Nanobody design against an XRE family transcriptional regulator

The starting design was a 113-residue nanobody, modelled with all three CDRs against a largely helical XRE family transcriptional regulator from Lactobacillales. All structures and binding effects here were computed, not measured in the laboratory.

Target: MYADKDKIEWLLFESGKSLYEIQKKSGVAATTVADLAHKRSSIERMRFDNAAKLTKLADQLKEEATE

Starting nanobody: QVQLVESGGGLVQPGRSLRLSCAASGYSGYFNYMAWYRQAPGKQRELVASIFGGHDTYYADSVKGRFTISRDNGKNTVYLQMNSLKPEDTAVYYCNVGKRNYWGQGTQVTVSS

A model of the two together, with the target as the first chain:
Amino acid sequence: MYADKDKIEWLLFESGKSLYEIQKKSGVAATTVADLAHKRSSIERMRFDNAAKLTKLADQLKEEATE
Amino acid sequence: QVQLVESGGGLVQPGRSLRLSCAASGYSGYFNYMAWYRQAPGKQRELVASIFGGHDTYYADSVKGRFTISRDNGKNTVYLQMNSLKPEDTAVYYCNVGKRNYWGQGTQVTVSS
């Protein structure tokens, strides 16, 4: 597993996905996703396990878009 | 490049209303995050309200119930309806969109009798 800040930023700010979809598909807690999305917390300081889950979701969504 | 143009600021008496708008141009994509910040003289810039996606909103406690953030669906224009304005709302209001790199020039709101 790995974490990629640029992919997390794309997922949150450019992918067009709702908070609910990101929460549900990533398995990251709703409050954690909401705080990141509304910029009340920073991607740089988030827990590595949550960052890896968001990165994995970003990868999955990008692969689906290229089908 | 992305350009943000804020408008709607002014000098108003306490208790009155203003509506701010911010249009983003030079970007064909959709900003999933749009927000209003404000900065009073000698203070740090603070988040006032943000909207994520089309309808998930956040408000600072100081403005909750008085301010409403909204946007045009599918467009990169965000609004802030400011009701029941107080002198402590006096600040320059800035639009922010997307990843933290896009800011407007600001619009002055002054609430004074």

Numbering runs sequentially along each chain, without an antibody scheme, and all mutations are in the binder. In CDR1, N32 hydrogen-bonded to the target backbone at L12 and K17, and Y33 lay against target F13, A37, H38 and K39. In CDR2, F52 covered target L12, F13, L19 and A37, S50 and D56 hydrogen-bonded to target H38, and Y58 rested on target H38 and R40. In CDR3, N96 and the G98 backbone hydrogen-bonded to target K39, and K99 met target F13. This design was the first lead.

Together, S50R, Y58F and N96R were predicted to disfavor binding strongly, and no reliable pose emerged. Arginines replaced the small partners of target H38 and K39, possibly bringing crowding and charge repulsion to this basic stretch.

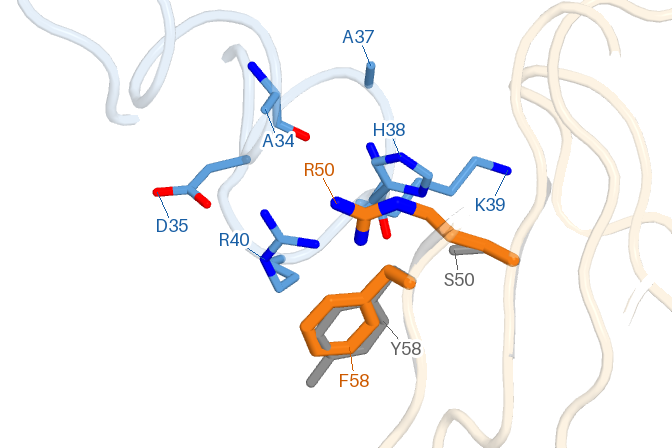
S50R and Y58F laid onto the earlier pose near target H38, K39 and R40, with old side chains gray, new ones orange and target residues blue. These views use one predicted model apiece and draw its polar contacts as dashes; only those that persist from model to model count as bonds in the text.

With Y27F and G98S, the binder appeared to bind far less tightly in the model, and its placement was uncertain. Y27 had no steady contact, so the likelier cause was losing the glycine whose backbone bonded to target K39.

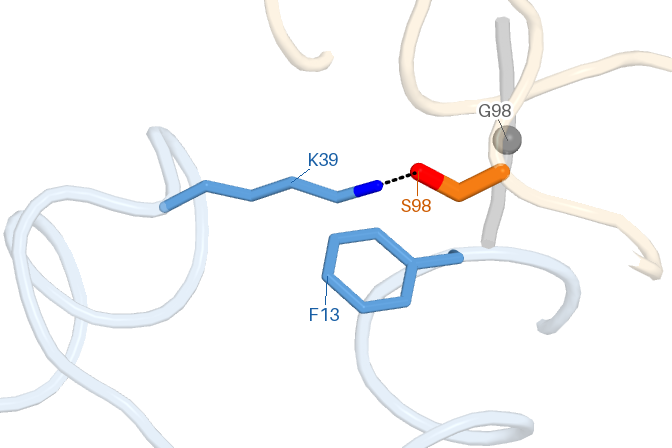
G98S near target F13 and K39.

Once N32L and Y58W were introduced, predicted binding became neither tighter nor weaker, and the lead stood. Leucine kept contact with target F13 but gave up the asparagine's bonds to the target backbone. Tryptophan covered target H38 and R40 as tyrosine had, and the binder's R100 gained a backbone bond to target K39.

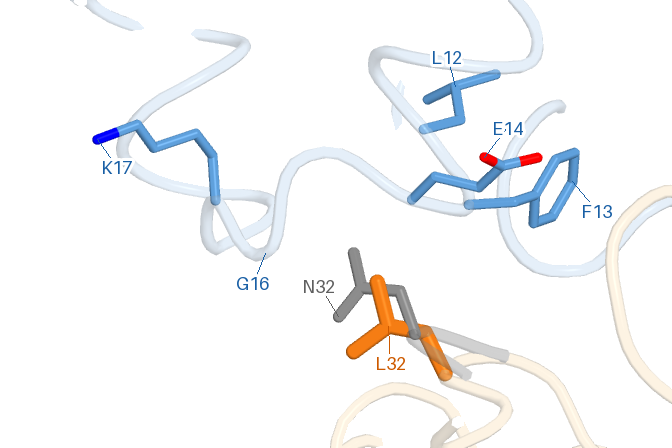
N32L near target L12, F13 and K17.

The computed estimate was that Y33S and K99S weakened binding, with no dependable pose. Both original side chains had lain against target F13, and serines were probably too short to cover that ring.

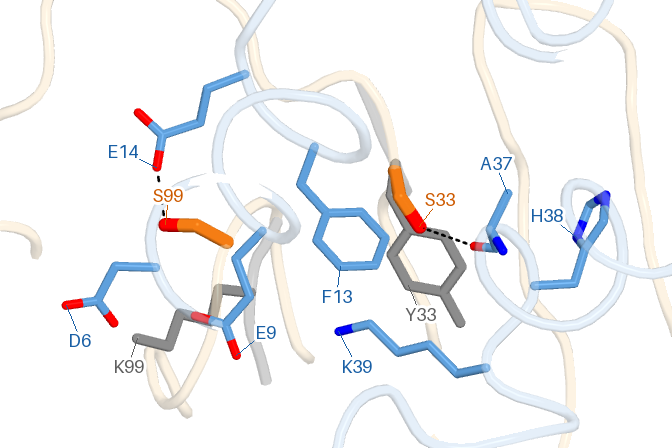
Y33S and K99S near target F13, H38 and K39.

The binder bearing Y33W, F52L and Y58H was predicted to engage the target far less tightly than the current lead and could not be placed reliably. Three aromatic contacts, spanning target L12 through R40, changed shape at once, so none could be blamed alone.

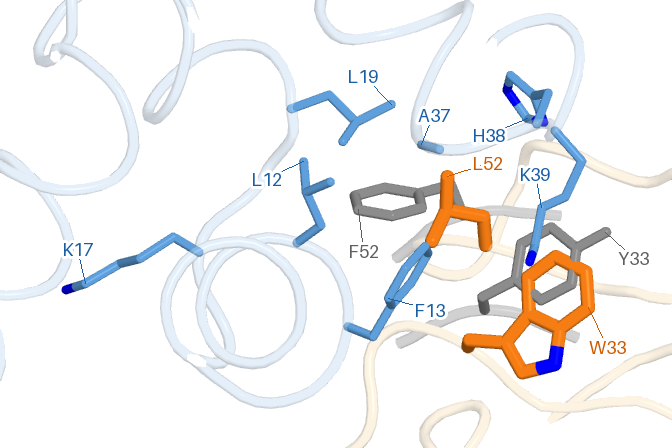
F52L and Y33W near target F13, L19 and A37.

D56S and T57I in CDR2 favored binding in the prediction, and this variant became the lead. Serine kept the hydrogen bond to target H38 while dropping the aspartate's contact with target L19. Removing a charge beside that leucine may have helped. Position 57 only grazed target H38 with either side chain.

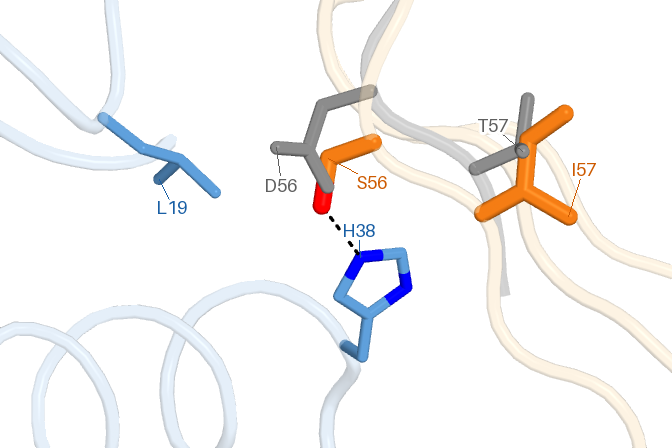
D56S and T57I near target L19 and H38.

With F52L, I57V and Y58F, modelled binding appeared much weaker, and the pose was unresolved. The mutations trimmed the ring over target L19 and A37, shortened a marginal contact and removed the hydroxyl from the ring on target H38 and R40. Their effects could not be separated.

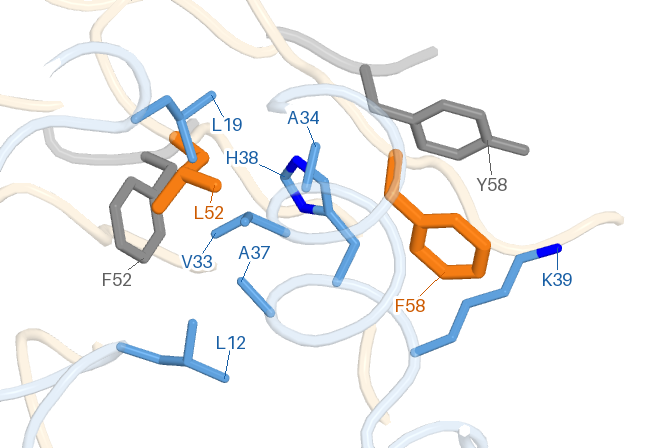
F52L and Y58F near target L19, A37 and H38.

Once G54D, K99R and R100Y were introduced, the nanobody became a tighter predicted binder, and all three were carried forward. K99 had formed a salt bridge with target E14, whereas arginine also reached target D6 and E9. Its broad guanidinium group plausibly suited this acidic cluster. Y100 settled against target E9, F13 and K39, where R100 had only brushed K39. D54 made no steady contact at this stage.

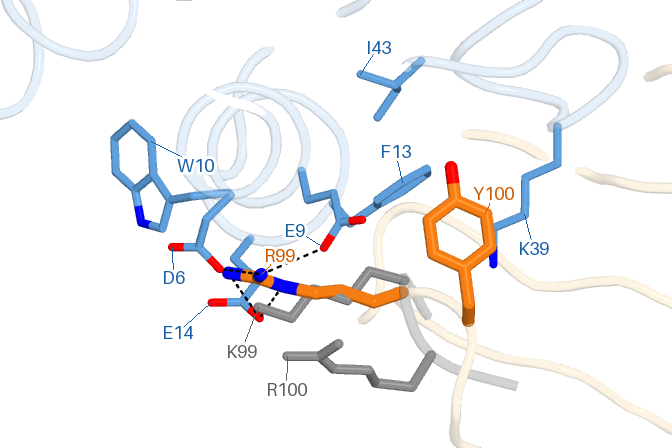
K99R and R100Y near target D6, E9, F13, E14 and K39.

The calculations suggested that Y33N, R99Q and Y100H greatly weakened binding, leaving no trustworthy pose. Glutamine could not form the arginine's salt bridges, and the smaller residues at 33 and 100 probably offered target F13 less cover.

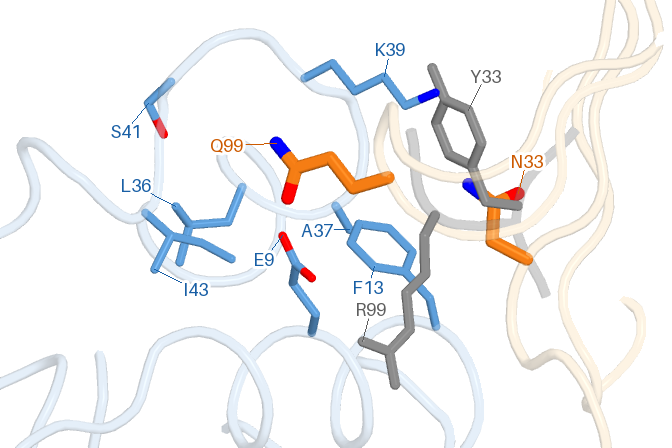
R99Q and Y33N near target E9, F13 and K39.

The binder bearing S50N, S56Y and Y100S was expected to engage the target much less tightly than the current lead. N50 still bonded to target H38, but Y56 did not, and Y58 lost target H38 and R40. S100 traded the ring's packing for hydrogen bonds to target E9. New CDR1 contacts apparently did not compensate.

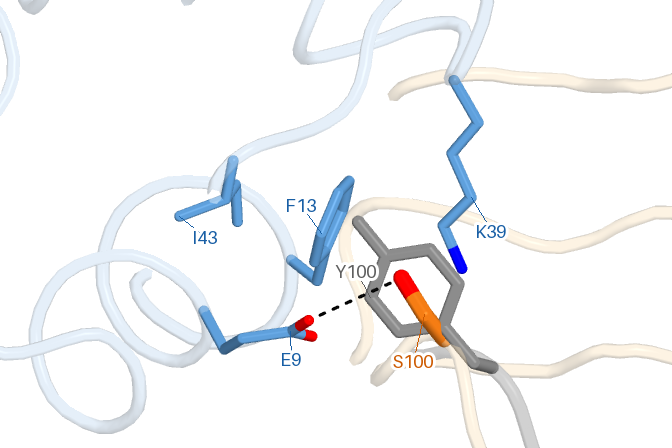
Y100S near target E9, F13 and K39.

F31I, Y33F and F52L together favored predicted binding and gave the next lead. I31 lightly touched target F13, and F33 kept target F13, H38 and K39 while losing A37. L52 left target L12 and F13 to sit on L19, A37 and H38. The binder's Y30 gained target E14 and G16, while Y100 lost target E9. F52L had appeared in two poor variants, so its value may have depended on its neighbors.

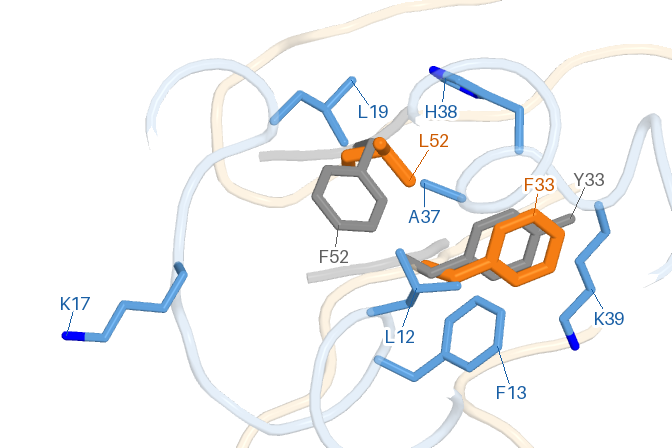
F52L and Y33F near target F13, L19, A37 and H38.

With G98F and Y100V, the binder appeared to bind less tightly in the model. F98 reached target E14 but lost the glycine's backbone bond to target K39, and V100 made no steady contact. The binder also lost its N96 bond to target K39 and its R99 salt bridge to target D6, suggesting a displaced CDR3.

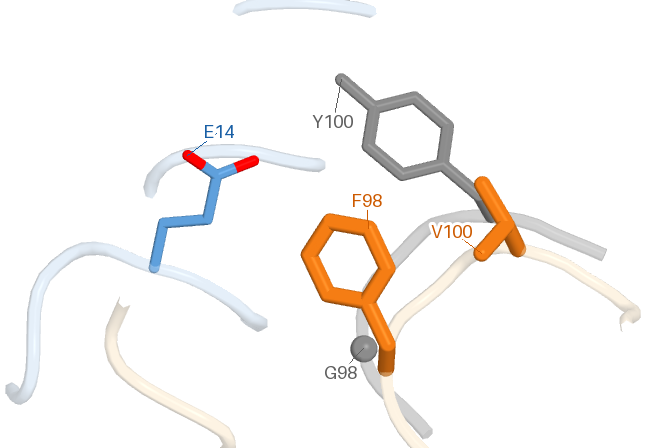
G98F and Y100V near target E14.

Once F33Y, S56D and I57T restored three starting residues, the nanobody became a far weaker predicted binder. Y33 regained target A37, but D56 lay against target L19 without bonding to H38. Y30 lost target E14, and D54 lost the contacts it had by then formed with target S18 and the L19 backbone. The added charge may have unsettled CDR2.

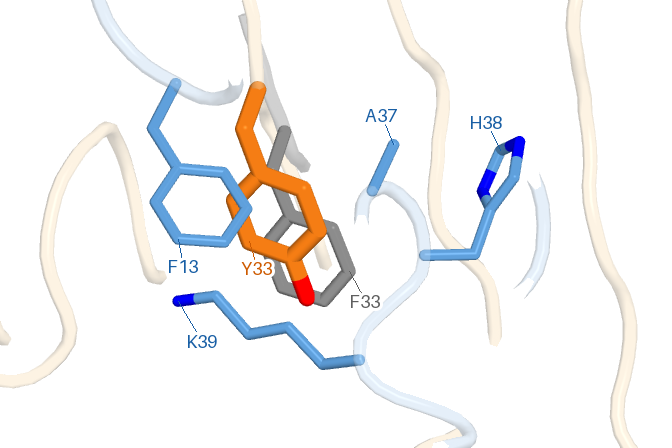
F33Y near target F13, A37, H38 and K39.

The computed result for F33Y, N96D and Y100F was weaker binding. Y33 touched the same target residues as F33, D96 turned a hydrogen bond with target K39 into a salt bridge, and F100 remained marginal. These contacts did not explain the decline.

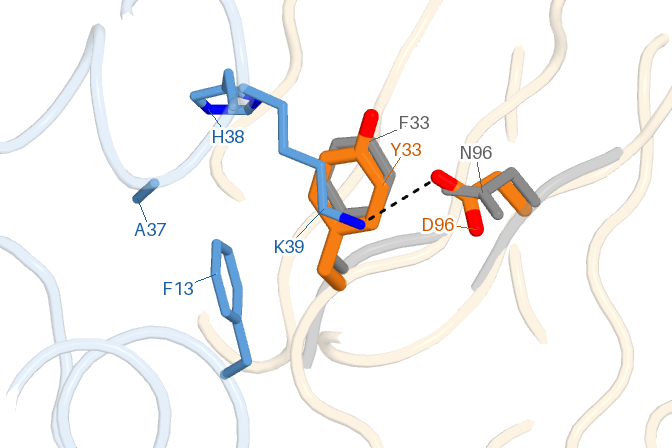
F33Y and N96D near target F13, H38 and K39.

The binder bearing I31L and S50M was predicted to engage the target far less tightly than the current lead, with no credible pose. I31 had only skimmed target F13, so the likelier cause was swapping the serine bonded to target H38 for a longer, nonpolar side chain.

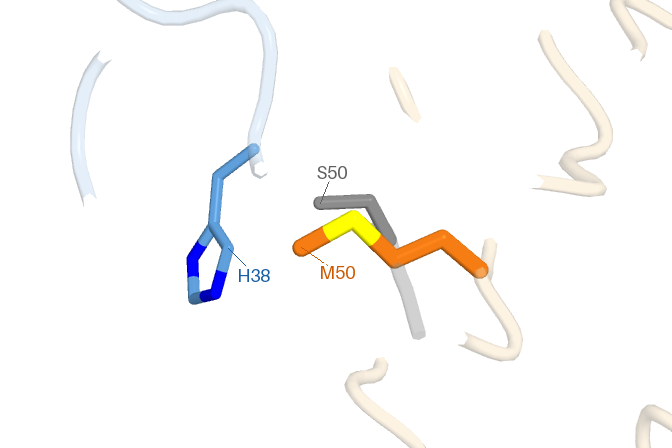
S50M near target H38.

Y30K, D54E and Y58L strongly disfavored binding in the prediction, and the pose became uncertain. They removed the rings resting on target E14 and G16 and on H38 and R40, and lengthened the side chain bonded to the target's L19 backbone. Any of these could have mattered.

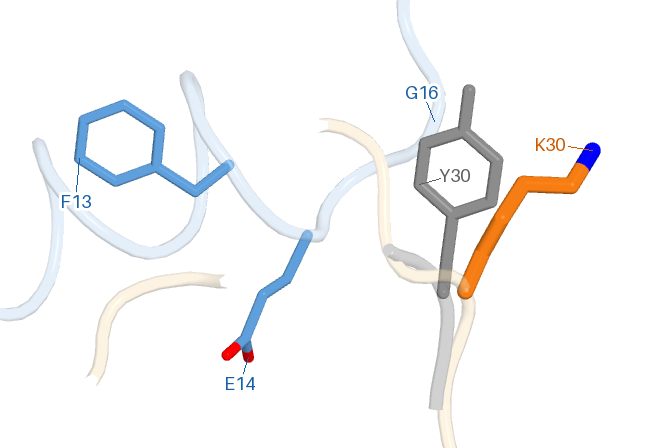
Y30K near target F13, E14 and G16.

With H55G, N96S and N101S, modelled binding appeared tighter, and this variant took the lead. None of the new residues contacted the target steadily. The N96 bond to target K39 disappeared, as did a backbone bond between N32 and target F13, while R99 regained a backbone bond to target K39. Smaller residues may have let the loops settle, but the contacts did not clearly account for the gain.

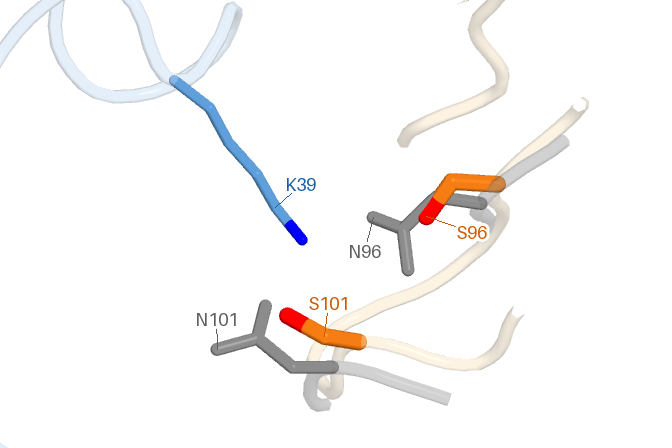
N96S and N101S near target K39.

Once F33D, I57T and R99Y were introduced, the nanobody became a much weaker predicted binder with no settled pose. Aspartate put a charge where a ring had covered target F13, and tyrosine could not form salt bridges with target D6, E9 and E14. Both probably cost more than the peripheral I57T.

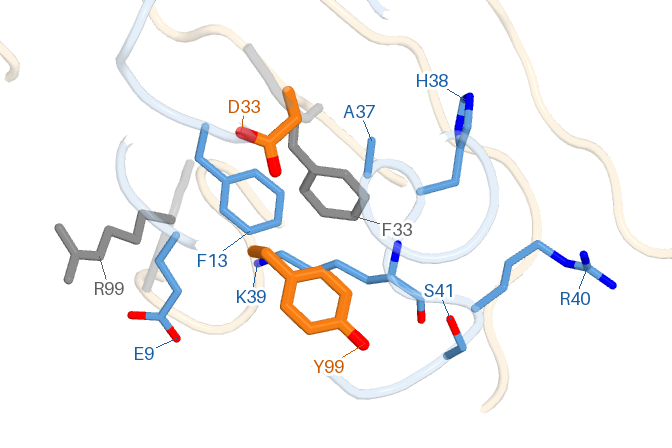
R99Y and F33D laid onto the earlier pose near target E9, F13, H38 and K39.

The best design carried F31I, Y33F, F52L, G54D, H55G, D56S, T57I, N96S, K99R, R100Y and N101S. Its predicted binding was far better than that of the starting design, and its interface was modelled with confidence.

Final nanobody: QVQLVESGGGLVQPGRSLRLSCAASGYSGYINFMAWYRQAPGKQRELVASILGDGSIYYADSVKGRFTISRDNGKNTVYLQMNSLKPEDTAVYYCSVGRYSYWGQGTQVTVSS

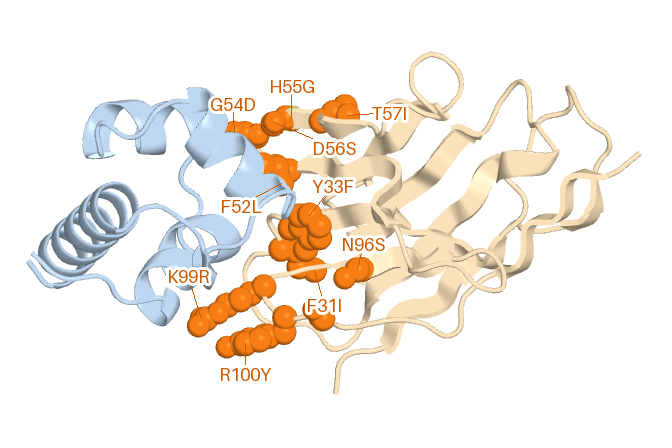
The final complex, with the target pale blue, the binder pale orange and side chains that differ from the start as orange spheres.

Mutations always came in groups, so preferences at single positions remained inferences. The predictions favored a binder with phenylalanine at 33 over target F13, H38 and K39, a hydrophobic residue at 52 against target L19 and A37, and arginine at 99 facing target D6, E9 and E14. Around target H38, they favored small hydrogen-bonding serines at 50 and 56 and a large aromatic at 58, either tyrosine or possibly tryptophan. Glycine at 98 preserved a backbone bond to target K39, while the binder's Y30, N32 and D54 held the edge along target L12 to L19. The combinations to avoid, by these predictions, included larger residues at 50 or 98, small polar or charged residues at 33, smaller side chains at 58, and loss of the positive charge at 99.